Designing a minibinder against a putative acetyltransferase

The target is a putative acetyltransferase from Betaproteobacteria.

Target sequence: MSIAFETPDQHDVHMLIAELDTYLLERYPPEAVYALNIQELLQPNIQFAVARNDDGAVVGCCAVVLTPDYAEIKRMYVRPAARGTGMGRQLMGALEQTARSAGCPQMVLETGPEQPEALALYERHGFERCGPYGDYPDDPHSVFMRKALN

Starting minibinder: SMEELAELFERAIRAGDFERAKELFRELLRRYREGRRRGDEAAIELFEEVMRFAHREGYSGFIYLFFRRR

Computed backbone of the complex, before any changes:
């Protein structure tokens, strides 16, 4: 299994993101889903990580949006068949290393209350719940979390 | 039928009729959620194919019509 920073503009990544969006739409109204499209993910301040299994198939992804105030995690998804292998932890580690190298004082994320596996992953990596950051509204469908990088 | 809705949705997208595509997508999503509750695998698979179509057309932007921008 491997993790590398790659372009999100690949057929198999588009299909993985379709899975993520379908998973979110099962649980939340469309108006509660905060998303970056592929073109936005290509911006220079965004690093996109792809997780591949031993056969080279795309099985997970995440992005980090680097700003002076924080590094925001977006588009985190691991296919169900690849869960329980430590891949989520490895993706988080790669993004944290990138955020630290960029000098960001903290990491932040927005997720939903009906994603217990994601919430557990973030808590195990030292994230704590917080209020909205940036220009996010205080949305009942959103859980905000942060981790200081000192 | 849900198959007919999916065909109309794909045609609306190809024709650039995004107002109609939004209406059709809302109904497709409603039927998907009903299908999930009832274990209707055909409805589930059909909606998943709609989502793959939406991402395959080279436009992550049209799915953006439904989501909040951030």
């Amino acid at each position: 299994m491997s993790i590398a920073f790659e372009t999100p503009d690949q057929h198999d990544v588009h299909m993985l993101i379709a899975e993520l969006d379908t998973y979110l739409l099962e649980r939340y109204p469309p108006e509660a889903v905060y998303a970056l499209n592929i073109q936005e993910l290509l911006q220079p301040n965004i690093q996109f990580a792809v997780a591949r299994n031993d056969d080279g198939a795309v099985v997970g992804c995440c992005a980090v949006v680097l700003t002076p105030d924080y590094a925001e995690i977006k588009r985190m998804y691991v296919r169900p068949a690849a869960r329980g292998t430590g891949m989520g932890r490895q993706l988080m580690g790669a993004l944290e290393q990138t955020a630290r190298s960029a000098g960001c004082p903290q990491m932040v994320l927005e997720t939903g209350p009906e994603q217990p596996e994601a919430l557990a992953l973030y808590e195990r990596h030292g994230f704590e719940r917080c209020g909205p950051y940036g220009d996010y509204p205080d949305d009942p469908h959103s859980v905000f979390m942060r981790k200081a990088l000192n | 039928s849900m198959e007919e809705l999916a065909e109309l949705f794909e045609r609306a997208i190809r024709a650039g009729d995004f107002e109609r595509a939004k209406e059709l997508f809302r109904e497709l999503l409603r039927r998907y959620r009903e299908g999930r509750r009832r274990g209707d695998e055909a409805a589930i698979e059909l909606f998943e194919e709609v989502m793959r179509f939406a991402h395959r057309e080279g436009y992550s932007g049209f799915i953006y019509l439904f989501f909040r921008r951030r």

Every structure and binding effect described here is computed rather than measured.

1. Binder Tyr64, in helix 4, rests against the target's Ala35 and Asn37. How does Tyr64Phe affect recognition of the target? Prediction: recognition suffers badly. The ring now only grazes those residues, and Arg68 in the binder's tail loses hydrogen bonds to target Val33 and Tyr34. The hydroxyl may help position this end of the binder.

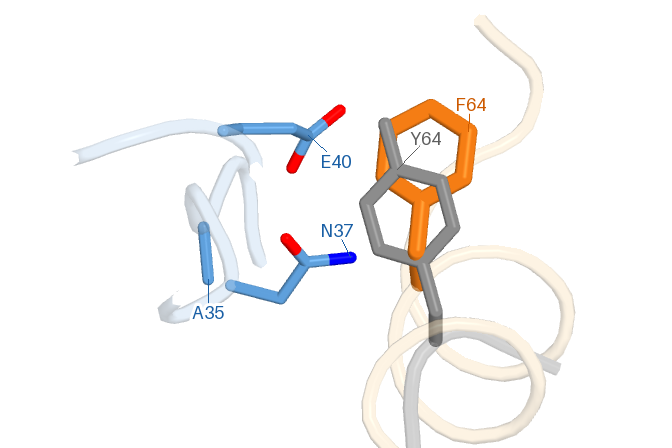
Tyr64Phe near target Ala35, Asn37 and Glu40, with the old side chain gray, the new one orange and target residues blue. In every panel, a dashed line is a polar contact in that particular model; the description keeps to bonds found in a majority of the models.

2. Consider Tyr32Phe, in binder helix 2, where the tyrosine lies against target Thr22 and Glu26. Does it raise, lower or preserve binding? Prediction: it raises it, and this becomes the best design so far. Phenylalanine keeps the Glu26 contact. The hydroxyl had no hydrogen bond to the target, so removing it may avoid the cost of shielding a polar group from water.

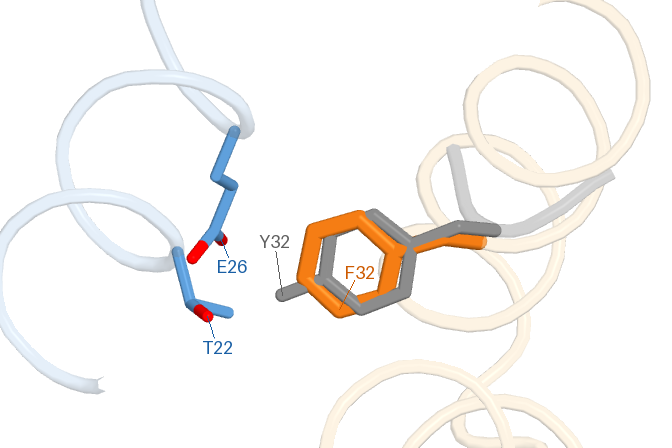
Tyr32Phe with target Thr22 and Glu26.

3. Binder Ile63, in helix 4, only brushes target Asp21. Is Ile63Leu likely to strengthen binding? Prediction: no, it probably weakens it greatly. The variant cannot be placed reliably on the target. So slight a contact hardly explains this, but leucine's different branching might disturb the binder's own packing.

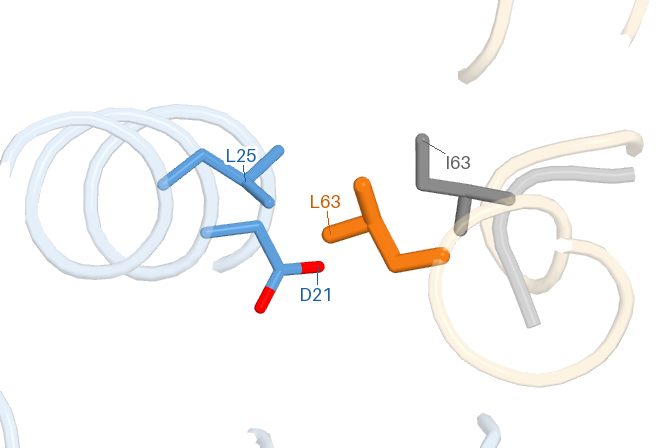
Ile63Leu, superimposed on the earlier design's pose, with target Asp21 and Leu25.

4. Binder Phe25 (helix 2) touches target Leu25, and binder Arg52 (helix 3) touches target Met15. Does Phe25Val+Arg52Gly show enhanced affinity over the best design so far? Prediction: no, greatly diminished. No dependable binding mode emerges. Both substitutions remove contact surface, and glycine can destabilise a helix, so either could be responsible.

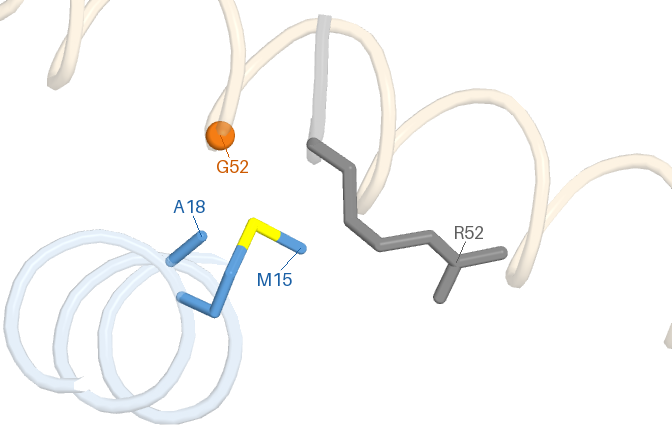
Arg52Gly with target Met15 and Ala18.

5. Binder Leu8 (helix 1) has no lasting target contact, while Arg36 (helix 2) forms a salt bridge with target Glu26. What does Leu8Glu+Arg36Lys do to recognition? Prediction: recognition improves, and both substitutions join Tyr32Phe in the best design so far. Lys36 keeps the salt bridge, Glu8 stays off the interface, and binder Arg70 gains a backbone hydrogen bond to target Lys74. Lysine may fit better, or glutamate may favor the binder's helix, but their effects cannot be separated.

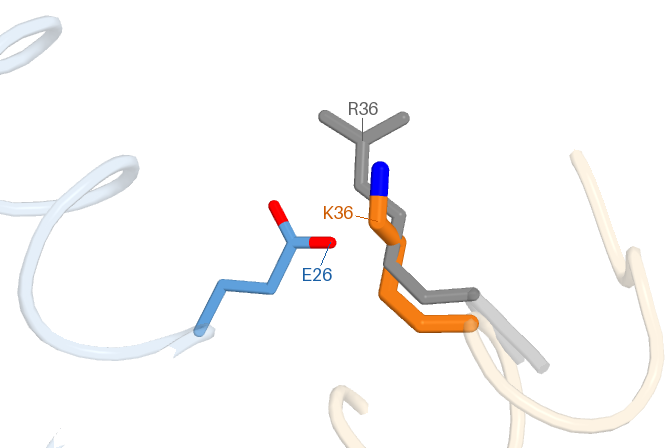
Arg36Lys with target Glu26.

6. Consider Tyr64Phe in this new background, where binder Tyr64 touches target Ala35, Leu36 and Asn37 and hydrogen-bonds to Arg75. Does binding rise, fall or hold? Prediction: it falls. The ring keeps its neighbors but cannot bond to Arg75. Binder Arg68 finds new partners, while Arg70 loses backbone bonds to target Ala35 and Lys74, again suggesting that the hydroxyl steadies the tail.

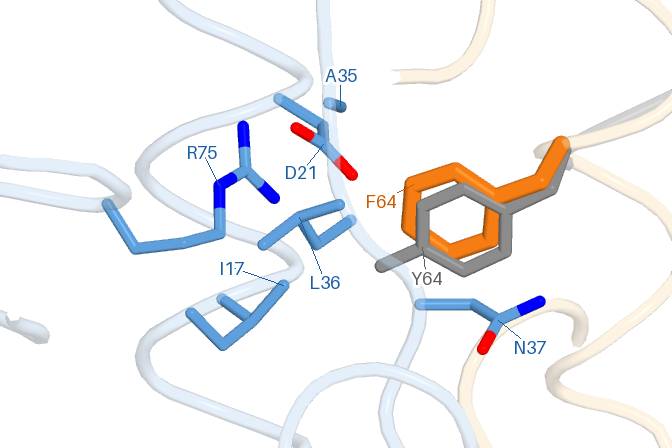
Tyr64Phe with target residues including Ala35, Leu36, Asn37 and Arg75.

7. Binder Leu29 (helix 2) nestles against target Leu25 and Pro30, and binder Arg52 meets target Met15. Is Leu29Asn+Arg52Gly likely to strengthen binding? Prediction: no, it probably weakens it sharply. Asn29 hydrogen-bonds to the backbone of target Leu25, but binder Arg33 loses its bonds there and at Tyr28, and Gly52 lets go of Met15. An amide may suit this greasy patch poorly, though the glycine could also be to blame.

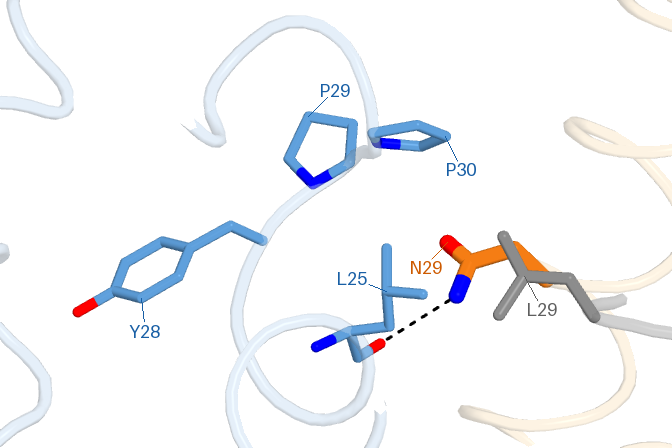
Leu29Asn with target Leu25, Tyr28, Pro29 and Pro30.

8. Binder Ile44, in helix 3, makes no consistent contact with the target. Does Ile44Val enhance affinity over the best design so far? Prediction: no, affinity is comparable, and the substitution is not kept. Valine also stays clear of the target, which probably makes the lost methyl group unimportant.

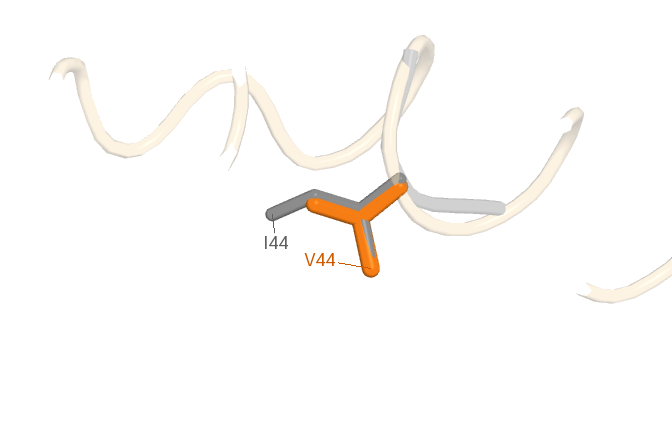
Ile44Val, with no target residue near enough to draw.

9. Arg70, the binder's last residue, touches target Tyr34 and Tyr136, forms salt bridges with Glu72 and Asp135, and hydrogen-bonds to Ala35, Tyr70 and Lys74. How does Arg70Lys affect recognition? Prediction: recognition suffers. Lysine retains only the target's Glu72 and Tyr136. Charge alone seems insufficient, as arginine's broad guanidinium group can engage more partners at once.

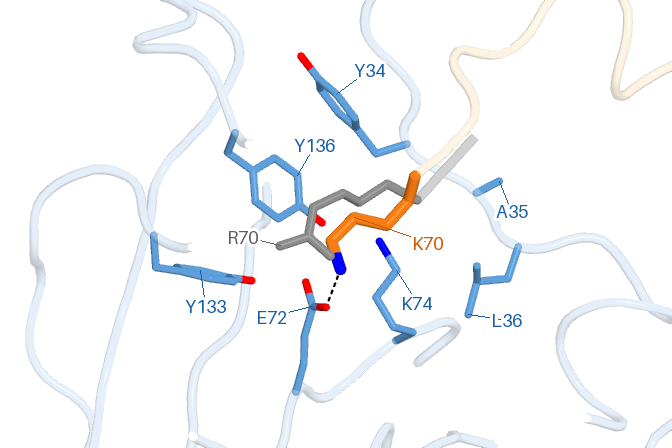
Arg70Lys with target residues including Tyr34, Glu72, Lys74 and Tyr136.

10. Consider His55Tyr+Tyr59Phe. Binder His55 (helix 3) sits against target Ile17 and Ala18 and hydrogen-bonds to His14 and Asp21, while Tyr59, in a binder loop, has no regular target partner. Is binding raised, lowered or preserved? Prediction: it is lowered substantially. Tyr55 still bonds to Asp21, but the backbone bond to His14 disappears, as does binder Lys36's salt bridge. The larger ring may shift the binder, although Phe59 could contribute from outside the interface.

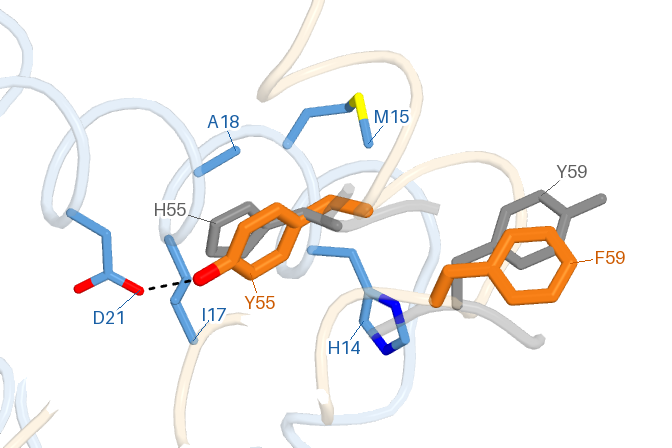
His55Tyr+Tyr59Phe with target His14, Ile17, Ala18 and Asp21.

11. Binder Leu46 (helix 3) has no lasting target contact, and Tyr64 spans target Ala35 to Asn37 while bonding to Arg75. Is Leu46Val+Tyr64Phe likely to strengthen binding? Prediction: no, it probably weakens it a great deal. Phe64 moves toward target Asp21, Leu25 and Val33, and binder Arg70 again loses its backbone bonds. The drop exceeds that in design 6, so valine, a poorer helix former, may add to the damage.

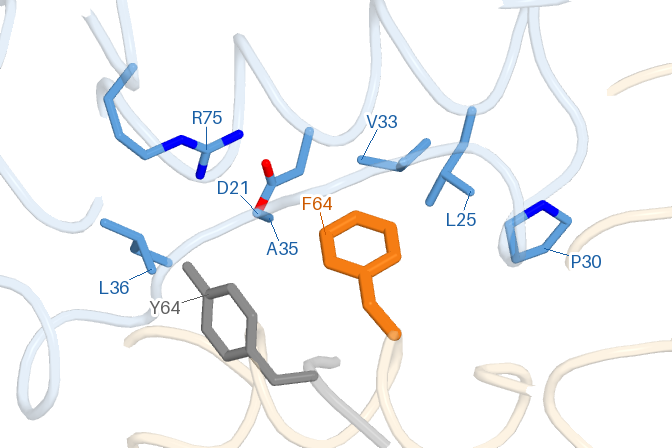
Tyr64Phe with target residues including Asp21, Leu25, Val33, Ala35 and Arg75.

12. Binder Arg33, in helix 2, hydrogen-bonds to the backbone of target Leu25 and Tyr28. Does Arg33Ile show enhanced affinity? Prediction: no, it is severely diminished. The binder docks differently, with Ile33 just skimming target Asn45. Isoleucine's side chain cannot donate hydrogen bonds, so an anchor for the original pose is probably gone.

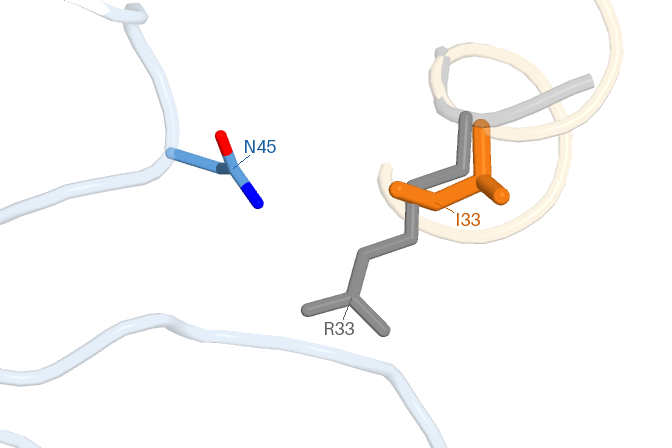
Arg33Ile near target Asn45, with the earlier binder superimposed on the variant's pose.

13. Binder Arg70 reaches the target's Glu72 and Asp135 amid several tyrosines. What does Arg70Ser do to recognition? Prediction: recognition worsens. Serine still touches target Tyr34 and Tyr136 and hydrogen-bonds to Lys74, but the salt bridges vanish. Like lysine, it seems unable to reproduce arginine's network.

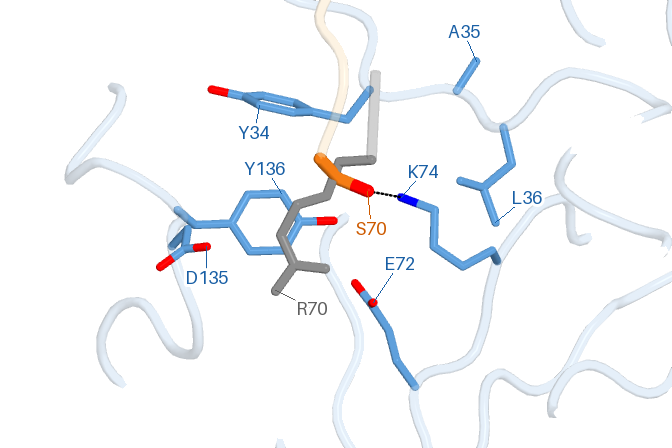
Arg70Ser with target residues including Tyr34, Glu72, Lys74, Asp135 and Tyr136.

14. Consider Phe25Leu+Phe66Glu. Binder Phe25 contacts target Leu25, and binder Phe66 (helix 4) lightly touches target Pro30 and Glu31. Does binding rise, fall or hold? Prediction: it falls steeply. No trustworthy complex is obtained. Glu66 might be repelled by target Glu31, or losing either aromatic ring might loosen the binder's fold.

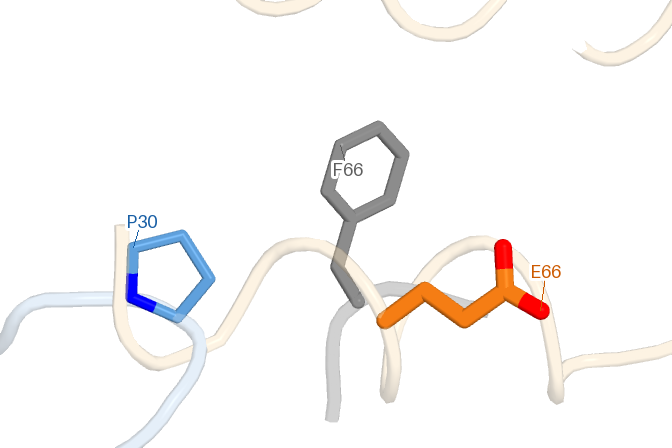
Phe66Glu, superimposed on the earlier design's pose, with target Pro30.

15. Binder Arg33 grips the target backbone at Leu25 and Tyr28, and binder Arg52 lies along target Met15. Is Arg33Lys+Arg52Ser likely to strengthen binding? Prediction: no, it probably weakens it drastically. Both new residues make only glancing contact, and binder His55 loses its bond to target His14. Lysine may lack the geometry to bridge backbone carbonyls, but the serine's share of the loss is unknown.

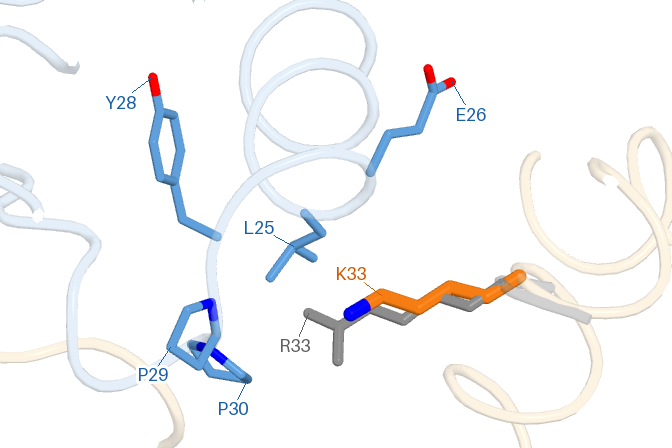
Arg33Lys with target Leu25, Glu26, Tyr28, Pro29 and Pro30.

16. Binder Glu57, in the loop after helix 3, grazes target His14. Does Glu57His enhance affinity over the best design so far? Prediction: no, affinity is diminished. Histidine only brushes target Asp9 and His14, while the binder's Arg70 loses its backbone bond to target Ala35. The local contacts offer no clear explanation.

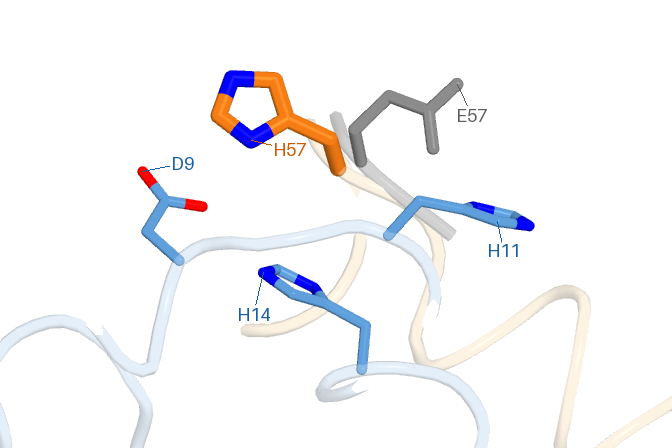
Glu57His with target Asp9, His11 and His14.

17. Binder Arg33 donates hydrogen bonds to the target backbone at Leu25 and Tyr28. How does Arg33Val affect recognition? Prediction: recognition suffers heavily. The binder adopts another pose, with Val33 faintly touching target Pro68. As with isoleucine, losing those hydrogen bonds is the likely cause.

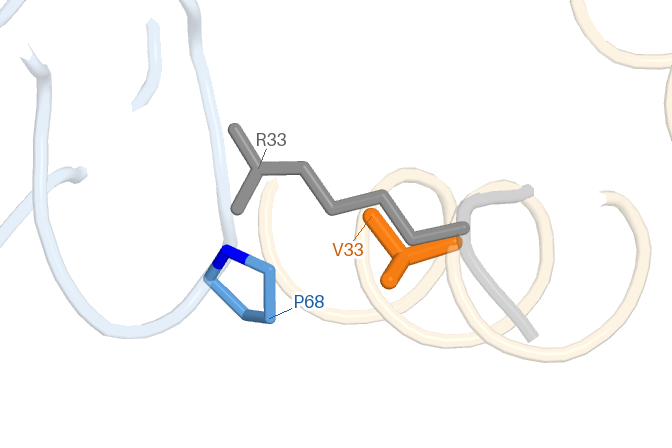
Arg33Val near target Pro68, with the earlier binder superimposed on the variant's pose.

The best design overall is design 5, carrying Leu8Glu+Tyr32Phe+Arg36Lys. It is predicted to bind far better than the starting minibinder, and its interface is modelled with confidence.

Final sequence: SMEELAEEFERAIRAGDFERAKELFRELLRRFREGKRRGDEAAIELFEEVMRFAHREGYSGFIYLFFRRR

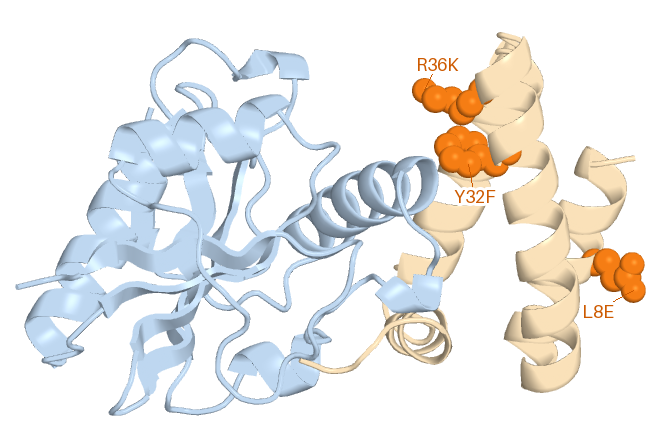
The whole final complex, with the target pale blue, the binder pale orange and side chains that differ from the start as orange spheres.

So what does this target want? Along its helix from His14 to Glu26 and the following loop, the predictions favor nonpolar cover from binder Phe25, Leu29, Phe32, Phe47, Met51 and Phe67, though of these only position 32 was changed alone. Binder Lys36 supplies a positive charge for target Glu26, while His55 meets target Asp21 and Arg52 covers Met15.

The predictions also favor specific polar anchors on the binder: arginine at 33 for the target backbone, tyrosine with its hydroxyl at 64 near target Arg75, and arginine at 70 for target Glu72 and Asp135. Binder Arg68 ties the tail to target Val33, Tyr34 and Ala35, and Arg69 pairs with target Glu40.

They disfavor branched nonpolar residues at binder position 33, phenylalanine at 64, lysine or serine at 70, leucine at 63 and histidine at 57. Shrinking Phe25 or Arg52, or enlarging His55, also looks risky, although those changes came only in pairs. Even a conservative swap can carry a large predicted cost at this interface.